Residue swaps in a nanobody against a YbjN domain-containing protein

The target is a YbjN domain-containing protein from Alphaproteobacteria, and the sequence shown may be one domain of it.

Target sequence: MGNLSQSVIDQTMHPLDLVEEMVAMRDWAQERPRRDELLAEIGGRWCDYHAVFNWIDEIGALQLTFAFDMRTPNERREALHELLAVLNERLGIGHFDVGSQDGLPAYRHALLLRGGSVSAEQIEDMVDIALYELDRFYPAFQYVVWGKQSAHAAVSSIMFDTIGEA

Starting nanobody sequence: QVQLQESGGGLVQPGGSLRLSCAASGSISSFNAVGWYRQPPGKQREWVATIFRDGATNYADSVKGRFAISRDNAKNTVYLQMNDLKPEDTAVYYCNAYKGIDESWGQGTQVTVSS

Here is the predicted structure of the unmutated complex.
């Protein structure tokens, strides 16, 4: 079934139904506790990510949150917040934050679907971008949290910052 | 509560080598990071090197190329191989580990580099 024809797309399918299918095809462990919430466990390059997909019916938005187990010692929290600022300047899509309730670093992004439907390719792209950013920047988090490095030093050690490079 | 014990310190001539060991009372594969710090005479403690659970390593600029951190999970031990030692490397060397938010320190081992 291709994404090129509206006649082959089930217009009554809930957006999280498509997420559920994609997660199943990737063979990731999952749970769907509510119609508008899906949980998955995704193996990353450095650690497992705890994924939450939410559908916000009121505005027609699909949200993802990918978190990892890295609770921050109190004395490192200020440095972690500085890291978020440094990292987020470099992102074109989505952002990193720290959950106020669970205290875990996370990547978050949302897609507004008002006026249309979501395709399997769009969901895969959202997930692949999230995994790319998480896999790329996880070392900076561990350098700051457990390595006691400054945010700028941590980002510099995982990225070469040459003239003309973005 | 995890206990860390350093060993391998001593007196060595400039240009010499020394290998420090940090033995842990529990499985070191469960630690998020194990690192070495040093306190030179009359100075503040400074970071030297860290090895993370995933095997990644990082070093202070002053020791890059001369020091190597490694671990042996079977022996529950992290090592600091120190080559081309210089008088400024003289310090008490401390092992440090994180397991989540819990930080543990060893008691330290003296390294003295003098002719």
């Amino acid at each position: 079934m291709g994404n090129l024809s509206q006649s082959v797309i089930d217009q009554t399918m809930h957006p999280l139904d498509l997420v559920e299918e994609m997660v199943a095809m990737r063979d990731w462990a999952q749970e769907r506790p509510r119609r508008d919430e899906l949980l998955a466990e995704i193996g990353g390059r450095w650690c497992d990510y705890h994924a939450v997909f939410n559908w916000i019916d009121e505005i027609g938005a699909l949200q993802l949150t990918f978190a990892f187990d890295m609770r921050t010692p109190n004395e490192r929290r200020e440095a972690l917040h500085e890291l978020l600022a440094v990292l987020n300047e470099r992102l074109g899509i989505g952002h990193f934050d720290v959950g106020s309730q669970d205290g875990l670093p996370a990547y978050r992004h949302a897609l507004l679907l008002r006026g249309g439907s979501v395709s399997a390719e769009q969901i895969e792209d959202m997930v692949d971008i999230a995994l790319y950013e998480l896999d790329r920047f996880y070392p900076a988090f561990q350098y700051v949290v457990w390595g006691k490095q400054s945010a700028h030093a941590a980002v510099s050690s995982i990225m070469f910052d040459t003239i003309g490079e973005a | 509560q995890v206990q860390l014990q350093e060993s391998g310190g001593g007196l060595v001539q400039p240009g010499g080598s020394l290998r420090l060991s940090c033995a842990a009372s529990g499985s070191i594969s469960s630690f998020n990071a194990v690192g070495w710090y040093r306190q030179p005479p009359g100075k503040q403690r400074e970071w030297v090197a860290t090895i993370f659970r995933d095997g990644a390593t990082n070093y202070a600029d002053s020791v890059k190329g001369r020091f190597a951190i490694s671990r042996d999970n079977a022996k529950n031990t992290v090592y600091l191989q120190m080559n081309d030692l210089k008088p400024e490397d003289t310090a008490v060397y401390y092992c440090n580990a994180y397991k989540g938010i819990d930080e543990s320190w060893g008691q330290g081992t003296q390294v003295t580099v003098s002719s």

Every structure and every binding effect described here is computed, not measured in a laboratory. Residues are numbered sequentially along each chain as shown.

The first mutant carries the swap Tyr98 to Glu, in the binder's third loop, CDR3. The starting nanobody has no reliably modelled placement on the target, so what Tyr98 touches cannot be stated. The swap is predicted to boost binding by a large margin, and the mutant becomes the working design. In its model, Glu98 forms a salt bridge with the target's Arg71 and rests against the target's Trp146. The likely benefit is charge pairing, since an acid faces a basic residue where Tyr offers no charge.

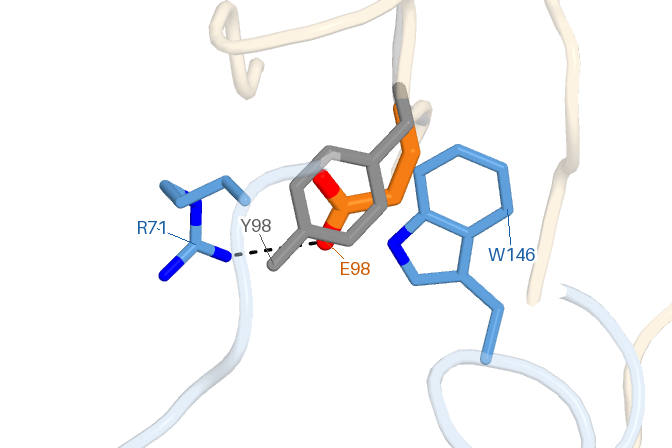
Tyr98 to Glu, with the old binder laid onto the new pose: old side chain gray, new one orange, and the target's Arg71 and Trp146 blue. Dashes in these pictures mark polar contacts in a single prediction; a bond that most other predictions lack is treated as absent in the text.

The next mutant changes the same position, Glu98 to Ile. In the working design Glu98 holds the salt bridge to the target's Arg71 and contacts the target's Trp146. Predicted affinity falls sharply, and Glu98 stays. The model no longer settles on a trustworthy placement, so no new contacts can be read. Ile is greasy and uncharged, so it cannot pair with Arg71, which probably accounts for much of the loss.

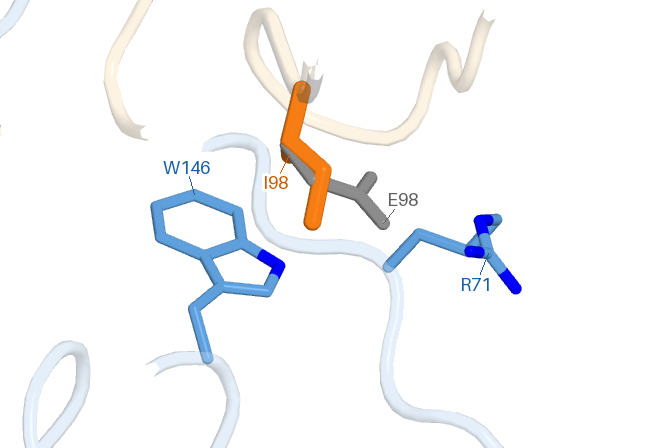
Glu98 to Ile, with the variant laid onto the earlier design's pose, beside the target's Arg71 and Trp146.

Asn58 to Tyr follows, in the binder's CDR2. Asn58 lies against the target's Gly147 and Gln149. This mutant comes out far behind in the prediction, and the working design keeps Asn58. Once again the placement is too uncertain to show what the new residue touches. Tyr is much larger than Asn, and its bulk may not be accommodated beside these residues.

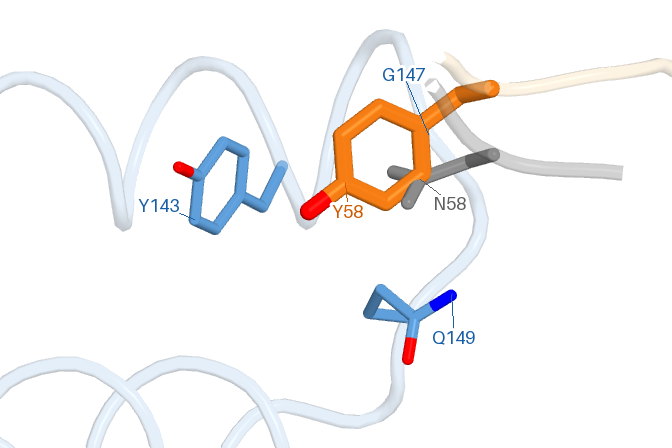
Asn58 to Tyr, with the target's Tyr143, Gly147 and Gln149.

In CDR1, Asn32 to Asp alters a binder residue that sits against the target's Trp146. The mutant comes out ahead in the prediction by a plain margin, and Asp32 is carried forward. Asp32 hydrogen-bonds to the target's Tyr138 and contacts its Gln142, no longer touching Trp146. Elsewhere, the binder's Asp54 now contacts the target's Tyr143, while Asn58 exchanges its packing on Gly147 and Gln149 for a hydrogen bond to the backbone of Gly147. A charged carboxylate is a strong hydrogen-bonding group, which may contribute to the gain.

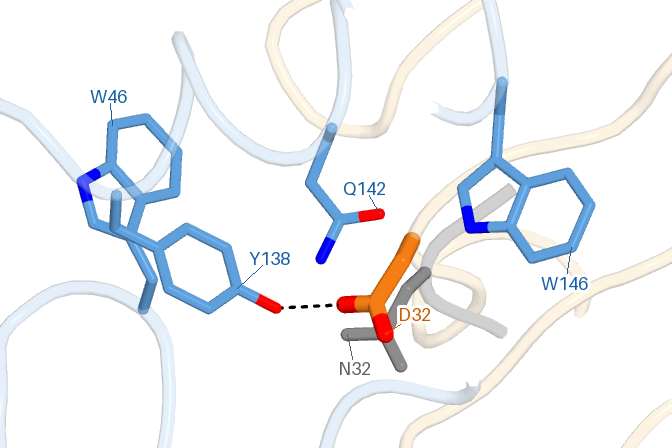
Asn32 to Asp, with the target's Trp46, Tyr138, Gln142 and Trp146.

The swap Asp54 to Asn returns to CDR2. Asp54 hydrogen-bonds to the target's Tyr143 and packs against both Tyr143 and Trp46. The swap is predicted to be harmful, and severely so; the working design retains Asp54. No dependable placement remains from which to read contacts. Asn is nearly the same size as Asp but lacks its negative charge, so the charge itself appears to matter here.

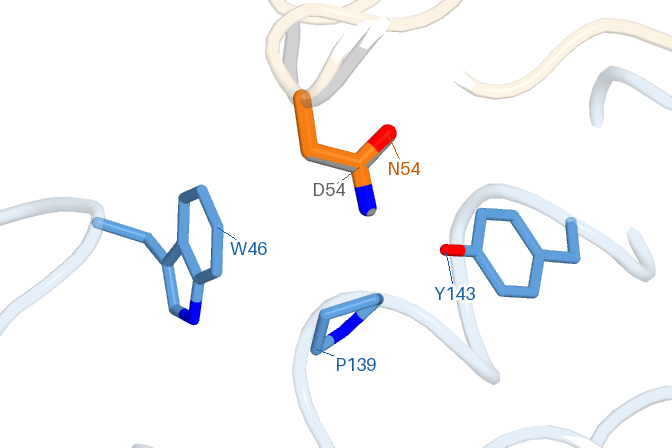
Asp54 to Asn, with the variant laid onto the earlier design's pose, near the target's Trp46, Pro139 and Tyr143.

Ile101 to Tyr tests a CDR3 residue that packs against the target's Asp69. It is predicted to diminish binding greatly, so Ile101 remains in place. The modelled placement is lost, leaving the contacts of Tyr101 unknown. A plausible reason is size: the Tyr ring is considerably bulkier than the Ile side chain it replaces.

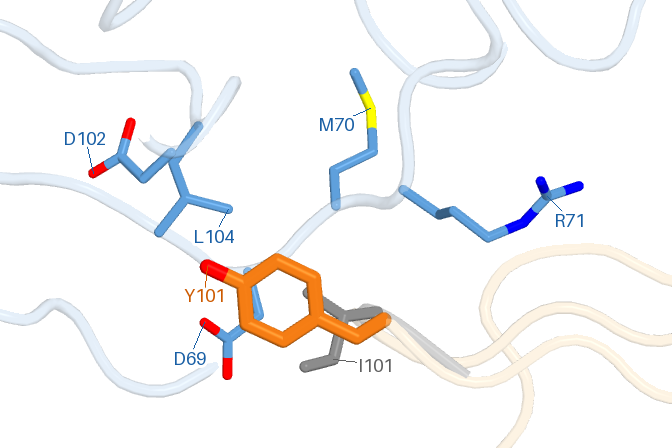
Ile101 to Tyr, with the variant laid onto the earlier design's pose, near the target's Asp69, Met70, Arg71, Asp102 and Leu104.

Next comes Arg53 to Lys in CDR2, which keeps the positive charge. Arg53 hydrogen-bonds to the backbone of the target's Trp46 and also packs on that residue. Predicted affinity falls by a plain margin, and the swap is not adopted. Lys53 keeps the hydrogen bond but loses the packing, perhaps because Lys lacks the broad, flat end group of Arg. Around it, the binder's Asp32 shifts from the target's Gln142 to Trp146, and Asn58 regains contact with Gln149.

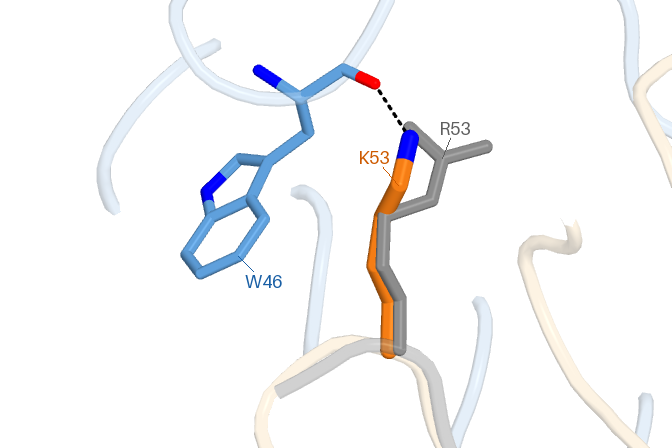
Arg53 to Lys, beside the target's Trp46.

Ala33 to Val enlarges a small CDR1 residue that packs against the target's Trp146. This mutant is predicted to bind far less well, and Ala33 is kept. Val33 still touches Trp146, so the direct contact survives. The neighbors do not fare as well: the binder's Trp47 leaves the target's Gly147, Phe52 leaves Trp146, and Arg53 loses its hydrogen bond to the Trp46 backbone. Even modest added bulk may disturb this part of the interface.

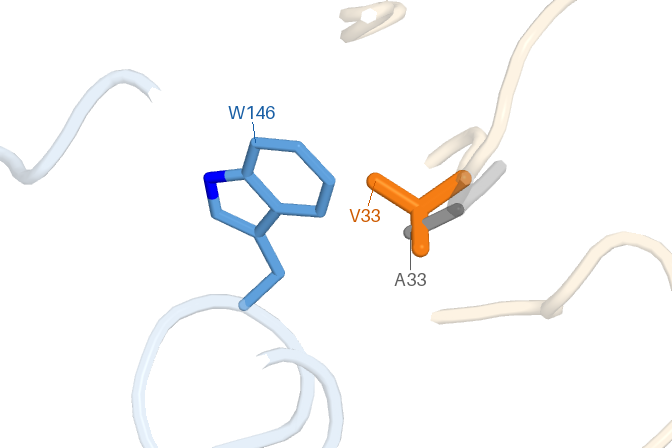
Ala33 to Val, against the target's Trp146.

Phe52 to Leu changes a large CDR2 side chain that lies across the target's Gln142, Tyr143, Trp146 and Gly147. The mutant comes out plainly ahead in the prediction, and Leu52 joins the working design. Leu52 keeps its contacts with Tyr143, Trp146 and Gly147 but gives up Gln142. The binder's Asp32 moves onto Trp146, losing its contacts with Tyr138 and Gln142, and Trp47 leaves Gly147. These changes do not explain the gain, as more contacts disappear than form.

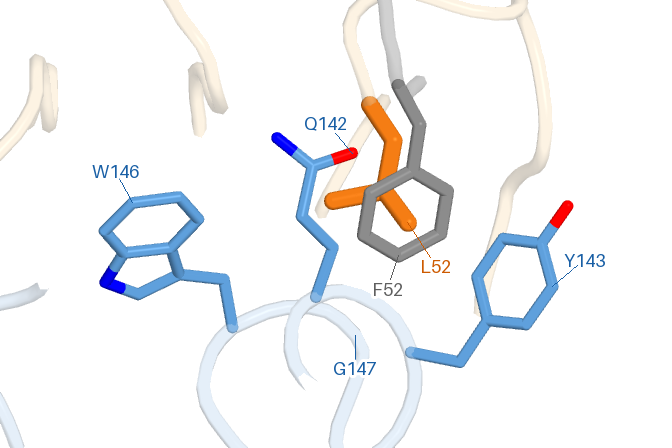
Phe52 to Leu, with the target's Gln142, Tyr143, Trp146 and Gly147.

The swap Ala56 to Thr lies in CDR2, where Ala56 makes only a marginal contact with the target's Tyr143. It is predicted to be harmless, with no real change in either direction, and the working design stays as it is. Thr56 adds an equally faint contact with Gln149. Such slight contacts probably carry little weight.

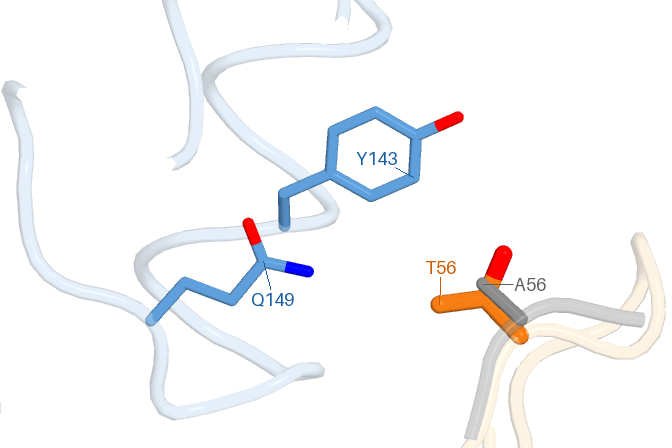
Ala56 to Thr, near the target's Tyr143 and Gln149.

Ile28 to Val, in CDR1, trims a side chain that has no lasting contact with the target. Binding is predicted to hold level, and Ile28 is retained. Val28 does not reach the target either. The two residues are similarly greasy and differ little in size, so a neutral result is unsurprising.

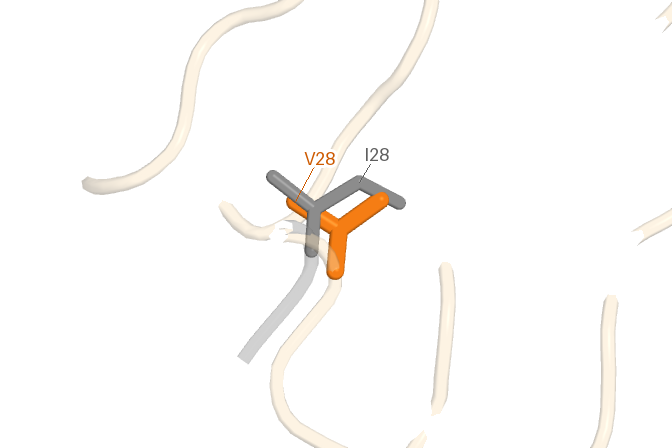
Ile28 to Val, with no target residue close enough to be drawn.

Ala33 to Lys places a long, charged side chain at the CDR1 position that packs against the target's Trp146. Predicted affinity drops heavily, and Ala33 stays. Lys33 still contacts Trp146, but the binder's Glu98 loses its packing on that same residue and Glu103 no longer packs on the target's Arg71. The likeliest problem is the size of Lys in a place that suits a small residue.

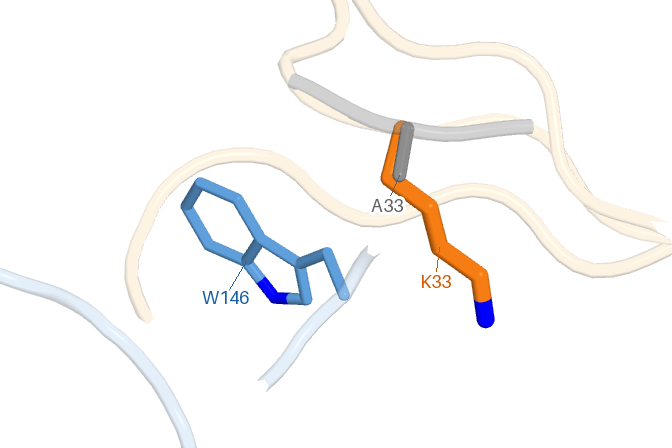
Ala33 to Lys, against the target's Trp146.

Arg53 to Lys is now made with Leu52 present. In this working design Arg53 has no steady contact with the target. The swap is predicted to leave binding essentially unchanged, and Arg53 is retained. Lys53 makes no steady contact either. With no packing on Trp46 to lose, exchanging one positive residue for another would be expected to matter less than it does beside Phe52.

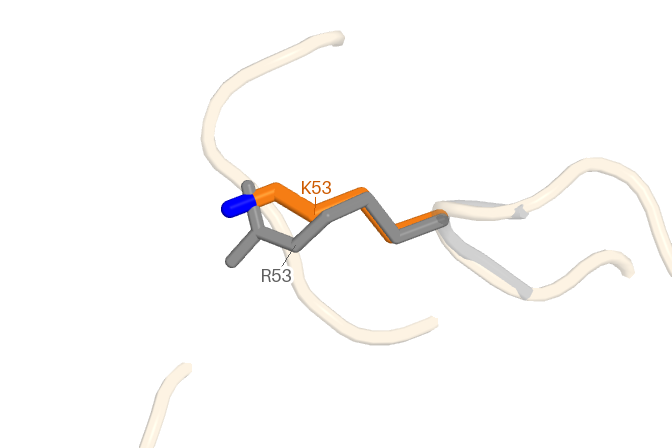
Arg53 to Lys in the design carrying Leu52, with no target residue close enough to be drawn.

Another mutant takes Ala56 to Leu, again where Ala only grazes the target's Tyr143. The prediction shows no meaningful difference, so Ala56 remains. Leu56 packs more fully on Tyr143, yet this brings no predicted advantage. The contacts do not show why the extra greasy surface fails to help.

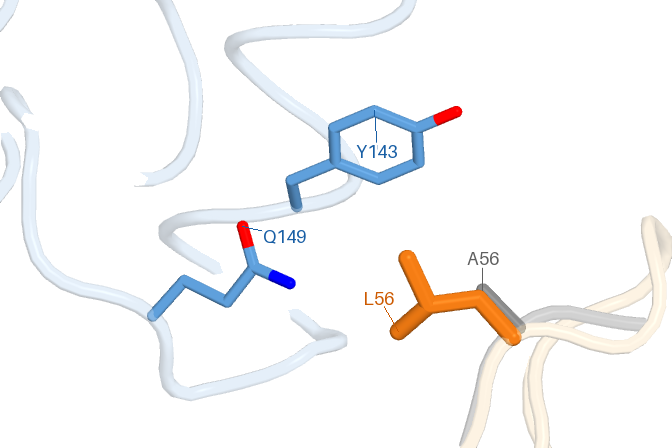
Ala56 to Leu, near the target's Tyr143 and Gln149.

Asp54 to Glu lengthens the acidic CDR2 side chain that hydrogen-bonds to and packs on the target's Tyr143. This mutant comes out neither ahead nor behind in the prediction, and Asp54 is kept. Glu54 gives up Tyr143 and packs on the target's Trp46 instead. Since both residues are negatively charged, retaining that charge may offset the lost contacts.

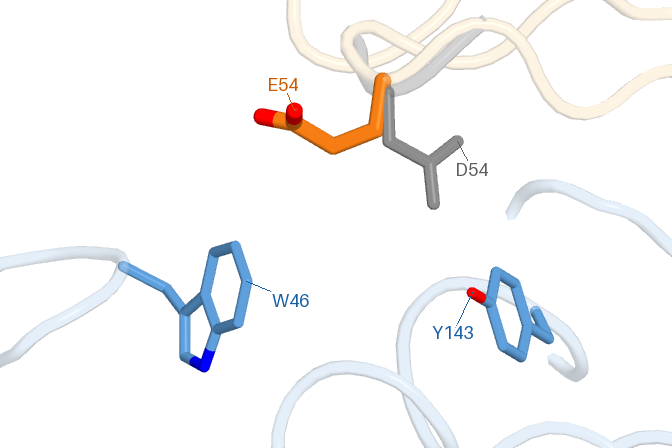
Asp54 to Glu, with the target's Trp46 and Tyr143.

Asn58 to Ser shortens a CDR2 residue whose side chain hydrogen-bonds to the backbone of the target's Gly147. Predicted binding is about the same, and the working design is unchanged. Ser58 preserves that hydrogen bond, and the binder's Thr50 gains one to the backbone of Trp146. A small polar group seems sufficient at this position.

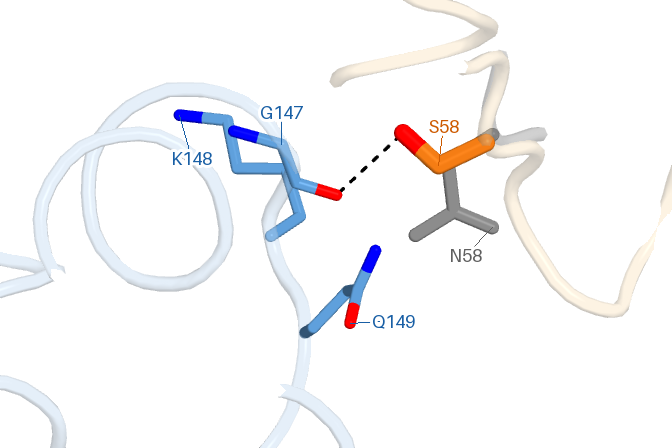
Asn58 to Ser, with the target's Gly147, Lys148 and Gln149.

The best design overall therefore carries Glu98, Asp32 and Leu52, and it is predicted to bind far better than the starting nanobody.

Final nanobody sequence: QVQLQESGGGLVQPGGSLRLSCAASGSISSFDAVGWYRQPPGKQREWVATILRDGATNYADSVKGRFAISRDNAKNTVYLQMNDLKPEDTAVYYCNAEKGIDESWGQGTQVTVSS

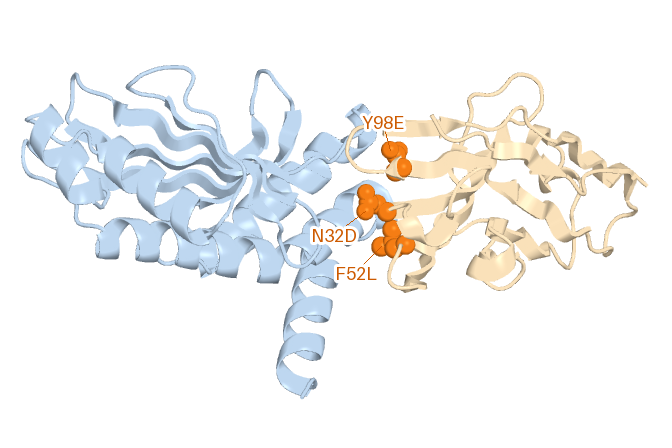
The whole final complex, with the target pale blue, the binder pale orange, and the side chains that differ from the start shown as orange spheres.

The predictions favor a binder that meets the target's Arg71 with acid and its Trp146 region with compact side chains. Position 98 wants Glu: in the final model it bridges to Arg71, as does the binder's Glu103, while the backbone of Gly100 also hydrogen-bonds to Arg71. Tyr and Ile at position 98 both fare far worse. Ile101, packed on the target's Asp69, should not become Tyr.

Position 33 should stay as small as Ala, because both Val and Lys are strongly disfavored against Trp146. Leu is preferred to Phe at position 52, where it covers Tyr143, Trp146 and Gly147, although the reason remains unclear. Asp is preferred to Asn at position 32, though its partners shift between models; in the final one it hydrogen-bonds to Gln142 and packs on Trp146.

Position 54 calls for a negative charge, with Asp and Glu equivalent and Asn strongly disfavored. Position 58 suits a small polar residue, Asn or Ser, that can reach the backbone of Gly147, and Tyr is best avoided. Positions 28 and 56 tolerate the changes tried and offer little predicted gain. Position 53 depends on its surroundings: Lys costs predicted affinity beside Phe52 but not beside Leu52.